The surface this nanobody covers on its target, a SnoaL-like domain protein from Actinomycetes, is made mainly of two helical stretches and the C-terminal tail, with hydrophobic side chains lying among acidic ones.

Target sequence: MDLVERIAKHRRMAESYRDKYVLQKVQEGESYDEWEFADDAVYTSPYFVADQELVLKDVATHWDTAATIEAKAYGVVFPDWKPVDFKVWPAENGFVQRYRWEGTNVNTGKTMGFYSISFVDTDDDCRIVHWSTYVNDDEYGPFLEAAIGARGPFHGDEYMQALARHFEKHGITL

Starting nanobody: DVQLVESGGGLVQPGGSLRLSCAASESQPLPSTMAWYRQGPGEQRELVAVIFSGGAAIYADSVKGRFTISRDNAKNMVYLLMSNLRPEDTAVYYCNRFRGRPWGQGTQVTVSS

Computed backbone of the complex, before any changes:
């Protein structure tokens, strides 16, 4: 696969993720596992799983979990929470993608927003070898504290525990 | 892919209790996020409960307060304790990683007098 084809494929991978998982969390129906992962692919995030390296194949269902559960958890305070912008920078060795998220706090009327950024590295066959996710705590921390009463960085499954406690506190169900 | 095996189903009277079990067939570590699903006669499969690796759990509205999902990471087991069972809980119950594919055989729960 030549350089032009690799870059085009990396753009399609990012746009497929946007269309099928980020936007389609509203539509439901498709699994994240349509992508090919290298056998030893890893996920990292200094904010969500600080100081850990996870097996990416296991994490793919966590993203479906997070997207599904996050929409309900955040929706108590930010029912209009949604992506408002998307950019991708495809490259020879993978792609970088950035989302702008915004929501309006129903208790204060204040619009809050944050960026999320993912760096995705691929091998010679365009299989994902490393996915890393970054957020800026100065933007995301206040949003998250308002949304679920917790703020990162999170270790282990602390983020998922915070979501579950928020469900219990507000009587939210699946 | 068929690494998880459900068991513990059976016939029970309304108001009764059952505990379902889910085990890896080769004693492999459980995925971080596990779930129970069910499919009743003529119905679509529905999510019943989700449990994270640290033990936090979230439930469907129809079962909250009656069902308890739990996990034993040392034994690589997931459980569903079902209490105060009703005829509408009659279904084949499946465990899987959350939103995972494919499905196992499941275990039949029948609530009838």
């Amino acid at each position: 696969m030549d350089l032009v084809e690799r870059i085009a494929k990396h753009r399609r991978m990012a746009e497929s993720y946007r269309d099928k998982y980020v936007l389609q969390k509203v539509q439901e129906g498709e699994s994240y596992d349509e992508w090919e992962f290298a056998d030893d692919a890893v996920y990292t995030s200094p904010y969500f799983v600080a100081d850990q390296e996870l097996v990416l194949k296991d994490v793919a269902t966590h993203w479906d979990t997070a997207a599904t559960i996050e929409a309900k958890a955040y929706g108590v305070v930010f029912p209009d929470w949604k992506p408002v912008d998307f950019k991708v920078w495809p490259a020879e060795n993978g792609f970088v993608q950035r989302y702008r998220w915004e929501g309006t706090n129903v208790n204060t009327g204040k619009t809050m927003g944050f960026y999320s950024i993912s760096f995705v590295d691929t091998d010679d066959d365009c299989r994902i070898v490393h996915w890393s996710t970054y957020v800026n705590d100065d933007e995301y921390g206040p949003f998250l504290e308002a949304a679920i009463g917790a703020r990162g960085p999170f270790h282990g499954d602390e983020y998922m525990q915070a979501l579950a406690r928020h469900f219990e506190k507000h009587g939210i169900t699946l | 892919d068929v690494q998880l095996v459900e068991s513990g189903g059976g016939l029970v009277q309304p108001g009764g209790s059952l505990r379902l079990s889910c085990a890896a067939s080769e004693s492999q570590p459980l995925p971080s996020t596990m779930a129970w699903y069910r499919q009743g006669p003529g119905e679509q499969r529905e999510l019943v409960a989700v449990i994270f690796s640290g033990g936090a759990a979230i439930y469907a509205d129809s079962v909250k307060g009656r069902f308890t999902i739990s996990r034993d990471n040392a034994k690589n087991m997931v459980y569903l304790l079902m209490s105060n069972l009703r005829p509408e809980d009659t279904a084949v119950y499946y465990c899987n990683r959350f939103r995972g594919r494919p499905w196992g055989q499941g275990t039949q729960v029948t609530v009838s007098s």

Numbering runs sequentially along each chain and follows no antibody scheme. At the start, the binder's CDR2 lies against target I69, the stretch from D157 to F167 and the terminal L174, while CDR3 meets target D64 and T65. All structures and effects described here are computed, not measured. Each candidate is made from the best design so far, which we call the reference.

## Candidate 1: F98P

Here is the prediction for F98P: binding is up. In CDR3, the phenylalanine rests on target D64 and T65, whereas the proline sits against target H62, which binder T33 now touches too. Proline restricts the backbone, so it may help settle the loop against this helix. This candidate becomes the reference.

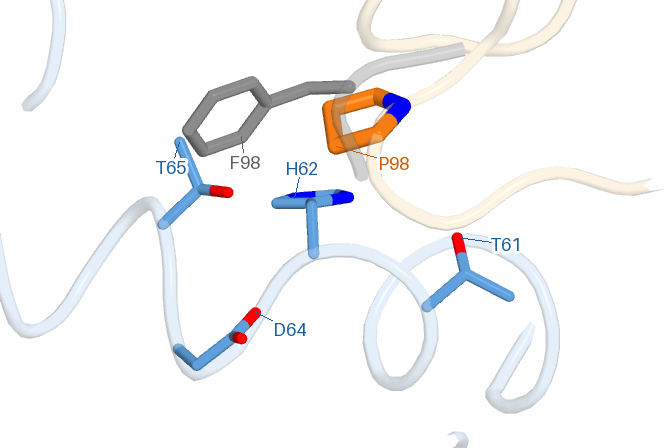
F98P beside target T61, H62, D64 and T65, with the old side chain gray, the new one orange and target residues blue. Here and below, any dashes link polar atoms that lie close in one sampled model; the text counts only contacts that most of the models share.

## Candidate 2: G55W

According to the structural model, G55W sharply decreases binding. This CDR2 glycine only grazes target D157, and with tryptophan the binder cannot be placed reliably. The turn may lack room for an indole or need glycine's backbone freedom. G55 stays.

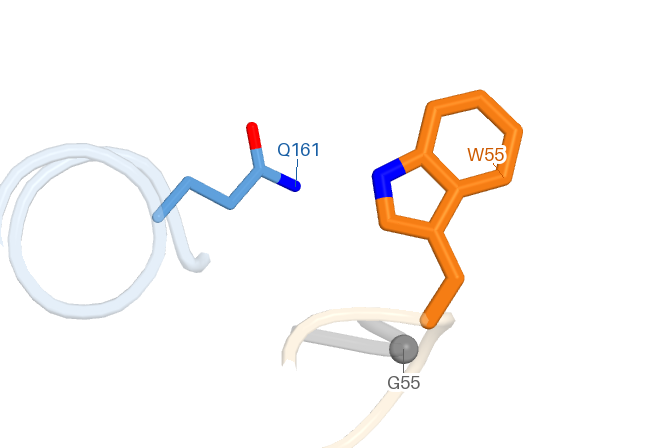
G55W near target Q161, with the variant laid onto the reference pose.

## Candidate 3: T33P

Against the reference, T33P is predicted to make a far poorer binder. The CDR1 threonine both touches target H62 and hydrogen-bonds to it. Proline keeps only the packing, and the backbone bond from binder S32 to target D58 also goes. Removing the hydroxyl and constraining the backbone probably both cost something, and T33 is kept.

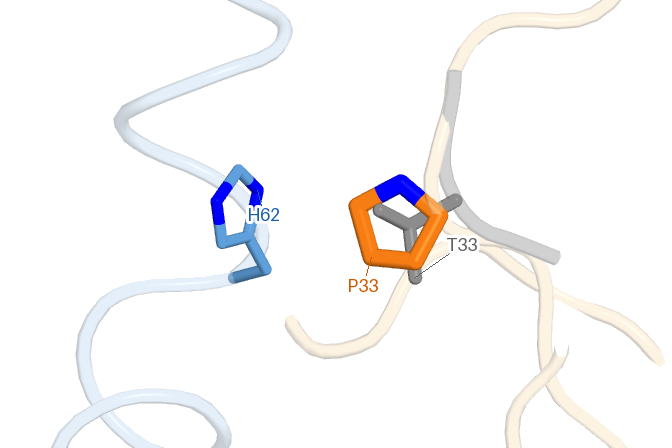
T33P beside target H62.

## Candidate 4: R99S

The binder bearing R99S is predicted to underperform the reference. From CDR3, the arginine lies along target D64, forms a salt bridge with it and hydrogen-bonds to the backbone of target E30. Serine hardly reaches D64, which suggests that this acidic edge rewards length and positive charge. R99 stays.

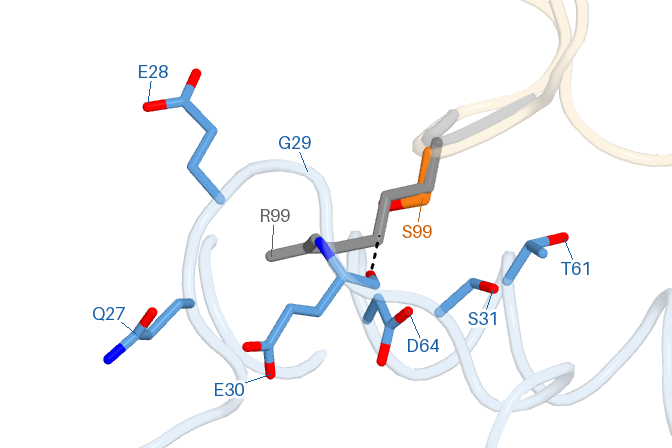
R99S with target Q27 through S31, T61 and D64.

## Candidate 5: I58V

For I58V, the call is that predicted binding is flat. Valine is a carbon smaller, yet from this CDR2 position it meets the same target residues: I69, A164, F167 and L174. The hydrophobic patch seems to tolerate the trim, but with nothing gained the reference is unchanged.

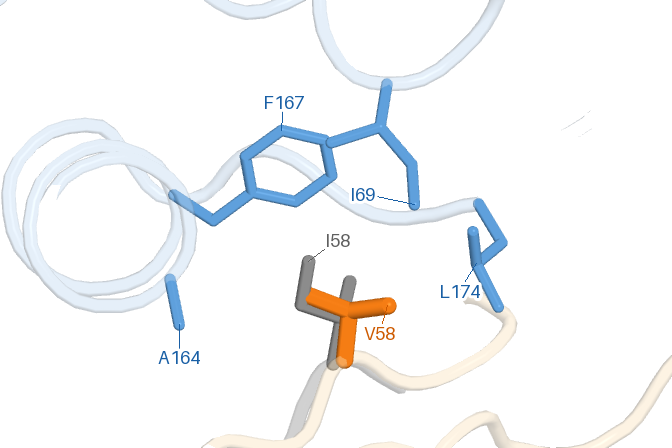
I58V among target I69, A164, F167 and L174.

## Candidate 6: F52W+A57S

In the model, F52W+A57S increases binding to the target. Both positions are in CDR2. In the reference, F52 leans on target M160, and the larger tryptophan spans both M160 and I69. Binder residue 57 only brushes target A164, as either alanine or serine. The indole is the more obvious explanation, but the mutations arrive together and neither can take the credit alone. Both enter the reference.

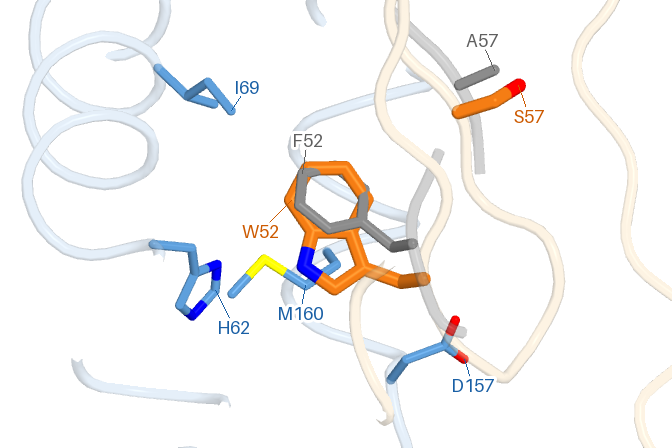
F52W+A57S with target H62, I69, D157 and M160.

## Candidate 7: Y59R

Compared with the reference, Y59R is expected to leave a much weaker binder. This CDR2 residue makes a backbone-to-backbone hydrogen bond with target L174, and arginine preserves it. Nearby, binder D61 gains a hydrogen bond to target T173, while binder K64 loses its salt bridge to target E168. The tyrosine may help position this segment, though the contacts hardly explain so large a drop. Y59 is retained.

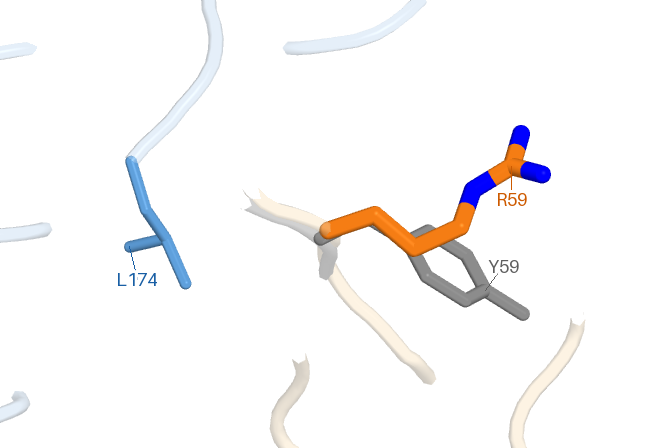
Y59R beside target L174.

## Candidate 8: G54S

The binder carrying G54S falls far below the reference in the prediction. Serine keeps the CDR2 glycine's backbone bond to target D157, adds another hydrogen bond to it and touches target Q161. However, over in CDR3, binder R97 loses its salt bridge to target D58. A side chain here may strain the turn or shift the binder, so extra local contacts need not mean a better interface. G54 stays.

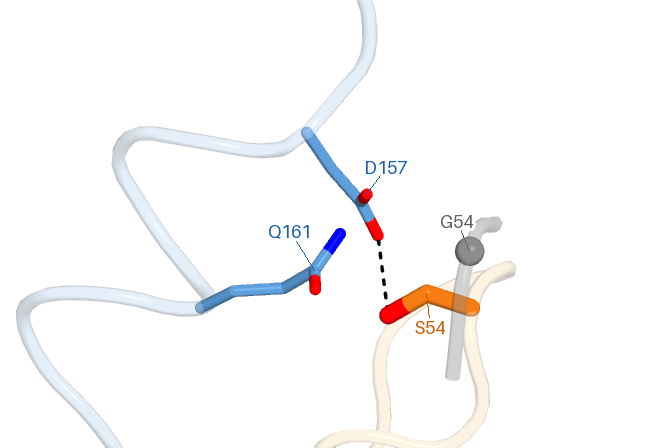
G54S with target D157 and Q161.

## Candidate 9: W52K+R101L

The computed call for W52K+R101L is that binding is steeply down. In the reference, W52 of CDR2 covers target I69 and M160, while R101 of CDR3 has no consistent contact with the target. The variant has no dependable pose. Putting a charge against those hydrophobic residues is plausibly costly, but the effects of the two mutations cannot be separated. Neither is kept.

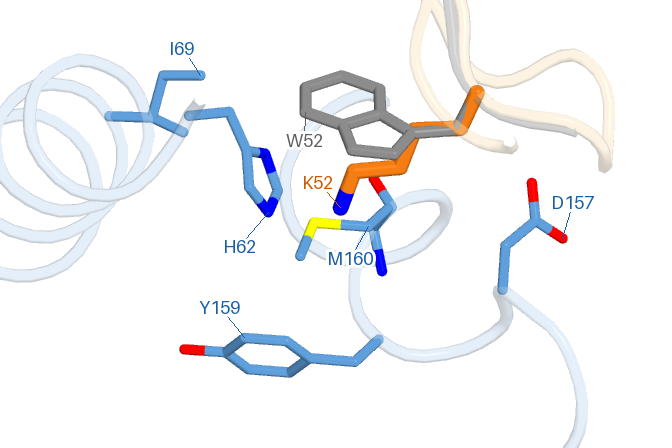
W52K laid onto the reference pose, with target H62, I69, D157, Y159 and M160.

## Candidate 10: W52F+P98F

According to the model, W52F+P98F decreases binding. It restores the starting phenylalanines while leaving binder S57 in place. F52 touches target T65 as well as I69 and M160, and F98 trades proline's backbone bond to target T61 for packing against D64 and T65. The bridge from binder R97 to target D58 is also lost. This agrees with the earlier gains without apportioning the loss, and W52 and P98 remain.

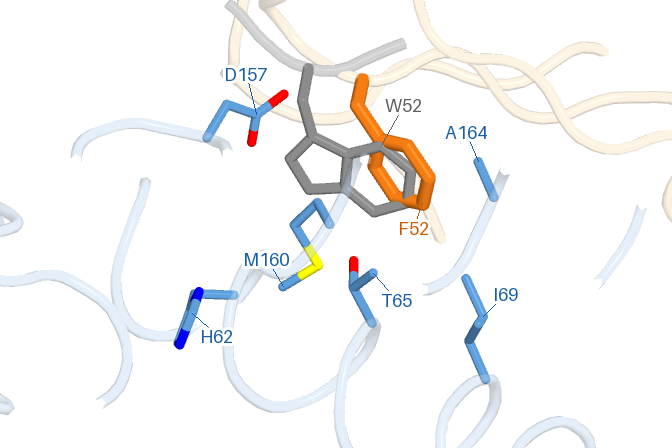
W52F with target H62, T65, I69, D157, M160 and A164.

## Candidate 11: Y59G

Against the reference, Y59G is predicted to give a poorer binder. As with arginine, the backbone bond to target L174 survives and the bridge from binder K64 to target E168 disappears. The penalty is smaller this time, but the same loss with such different replacements suggests that tyrosine supports the neighbouring framework. We keep Y59.

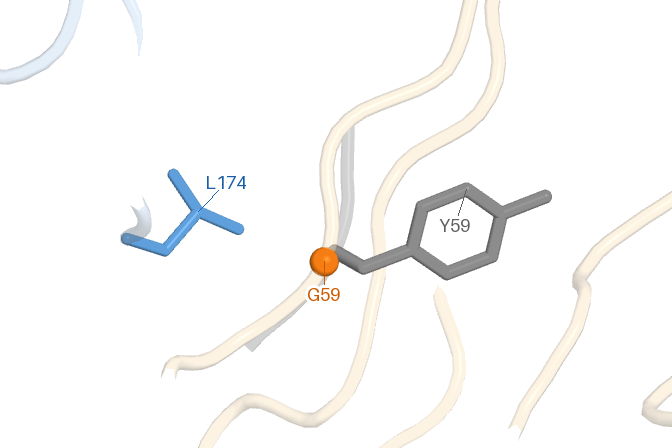
Y59G beside target L174.

## Candidate 12: R97N

The binder bearing R97N is computed to underperform the reference by a wide margin. The CDR3 arginine's salt bridge to target D58 gives way to asparagine resting on target T61. A short, neutral amide is probably a poor substitute for a long cation near this acidic helix. R97 stays.

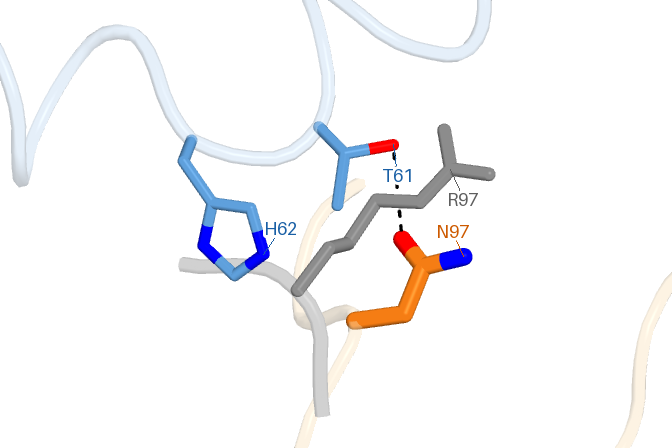
R97N with target T61 and H62, the old binder laid onto the new pose.

## Candidate 13: R101Y

Here is the prediction for R101Y: binding is far down. This CDR3 arginine has no steady partner on the target, yet with tyrosine the binder's placement becomes uncertain. The contacts do not explain this, although loop shape or overall charge could be involved. It also cautions against blaming candidate 9 on W52K alone. R101 is kept.

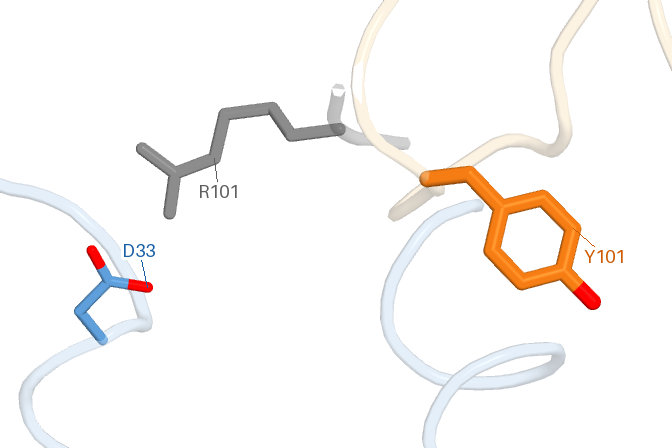
R101Y near target D33, with the variant laid onto the reference pose.

## Candidate 14: I58F

According to the structural model, I58F greatly increases binding. Phenylalanine keeps isoleucine's contacts with target I69, A164, F167 and L174, and reaches M160 and L163 as well. The ring appears to fill hydrophobic space that both isoleucine and valine leave open.

The rest of the interface adjusts too. Binder S32 gains a hydrogen bond to target D58, binder W52 meets target A66, and the backbone of binder G54 bonds to target Q161, while binder R99 gives up its packing against target D64. This candidate is the new reference.

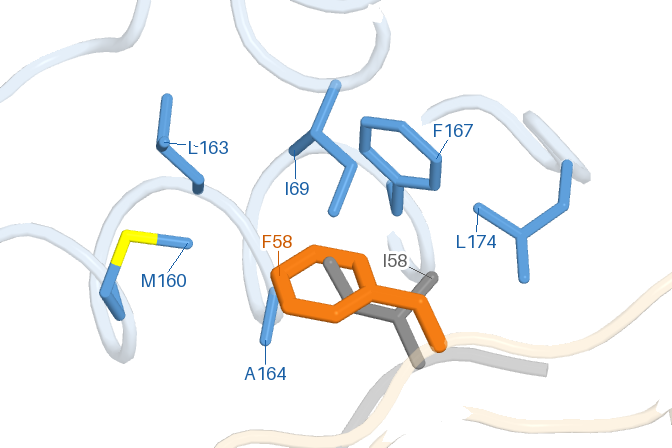
I58F among target I69, M160, L163, A164, F167 and L174.

## Candidate 15: F58N

Relative to the reference, F58N is predicted to leave a far poorer binder. The phenylalanine ties together hydrophobic residues from both target helices and the tail, and with asparagine no reliable pose emerges. A small amide would presumably underfill that pocket and shed water without finding good hydrogen-bond partners. F58 stays.

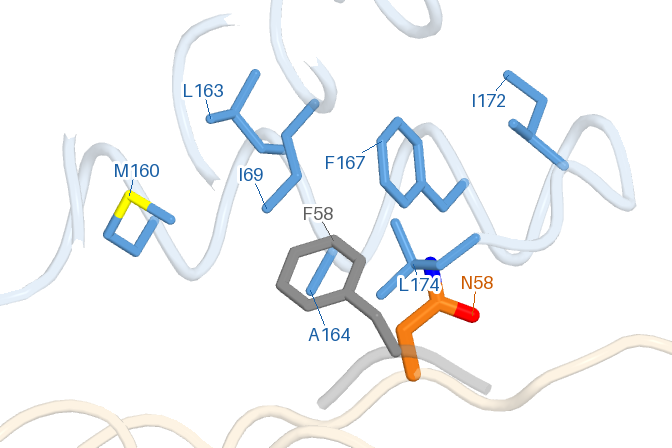
F58N laid onto the reference pose, with target I69, M160, L163, A164, F167, I172 and L174.

## Candidate 16: R97K

The binder bearing R97K is expected to perform like the reference. In this reference the arginine lies against target T61, without its earlier bridge to D58, and lysine does the same. Asparagine also touched T61 but fared badly, so length and charge may be what count, although it was tried in an earlier background. The reference keeps R97.

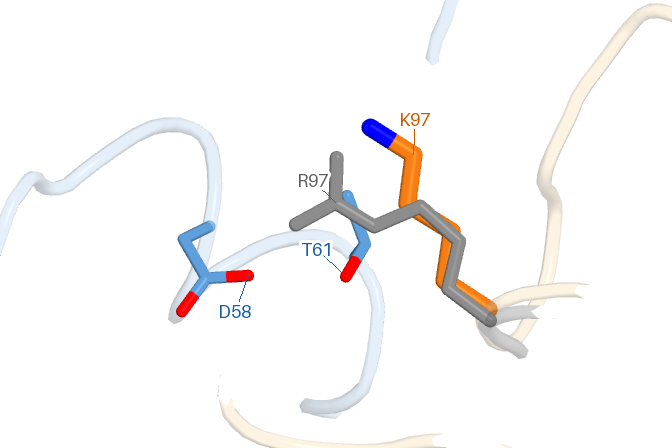
R97K with target D58 and T61.

## The final design

The best design is candidate 14, which carries F52W+A57S+I58F+F98P. It is predicted to bind far better than the starting nanobody, and its interface is modelled with confidence.

Final sequence: DVQLVESGGGLVQPGGSLRLSCAASESQPLPSTMAWYRQGPGEQRELVAVIWSGGASFYADSVKGRFTISRDNAKNMVYLLMSNLRPEDTAVYYCNRPRGRPWGQGTQVTVSS

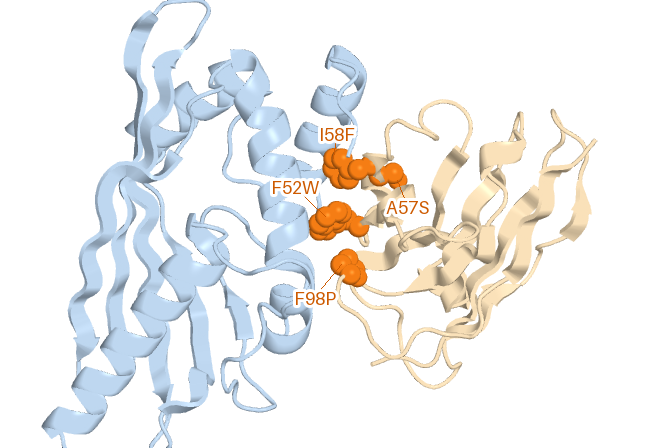
The final complex, with the target pale blue, the binder pale orange and the side chains of F52W+A57S+I58F+F98P as orange spheres.

## What this target wants

The predictions favor an aromatic core in the binder's CDR2. Phenylalanine at 58 fills the pocket formed by target I69, M160, L163, A164, F167 and L174. Tryptophan at 52, which was introduced together with S57, covers target H62, A66, I69 and M160.

Around that core, they favor binder T33 and P98 against target H62, and long, positive side chains near the acidic edge: arginine at binder position 99 for target D64 and the E30 backbone, and arginine or lysine at binder position 97. Binder Y59 is worth keeping, perhaps because it supports the bridge from binder K64 to target E168.

On the binder, the predictions argue against a small polar residue at 58, proline at 33, short neutral residues at 97 and 99, and the replacements tried for G54, G55 and R101. The last two make little or no contact with the target, so a lack of contacts does not mean a position is free to change.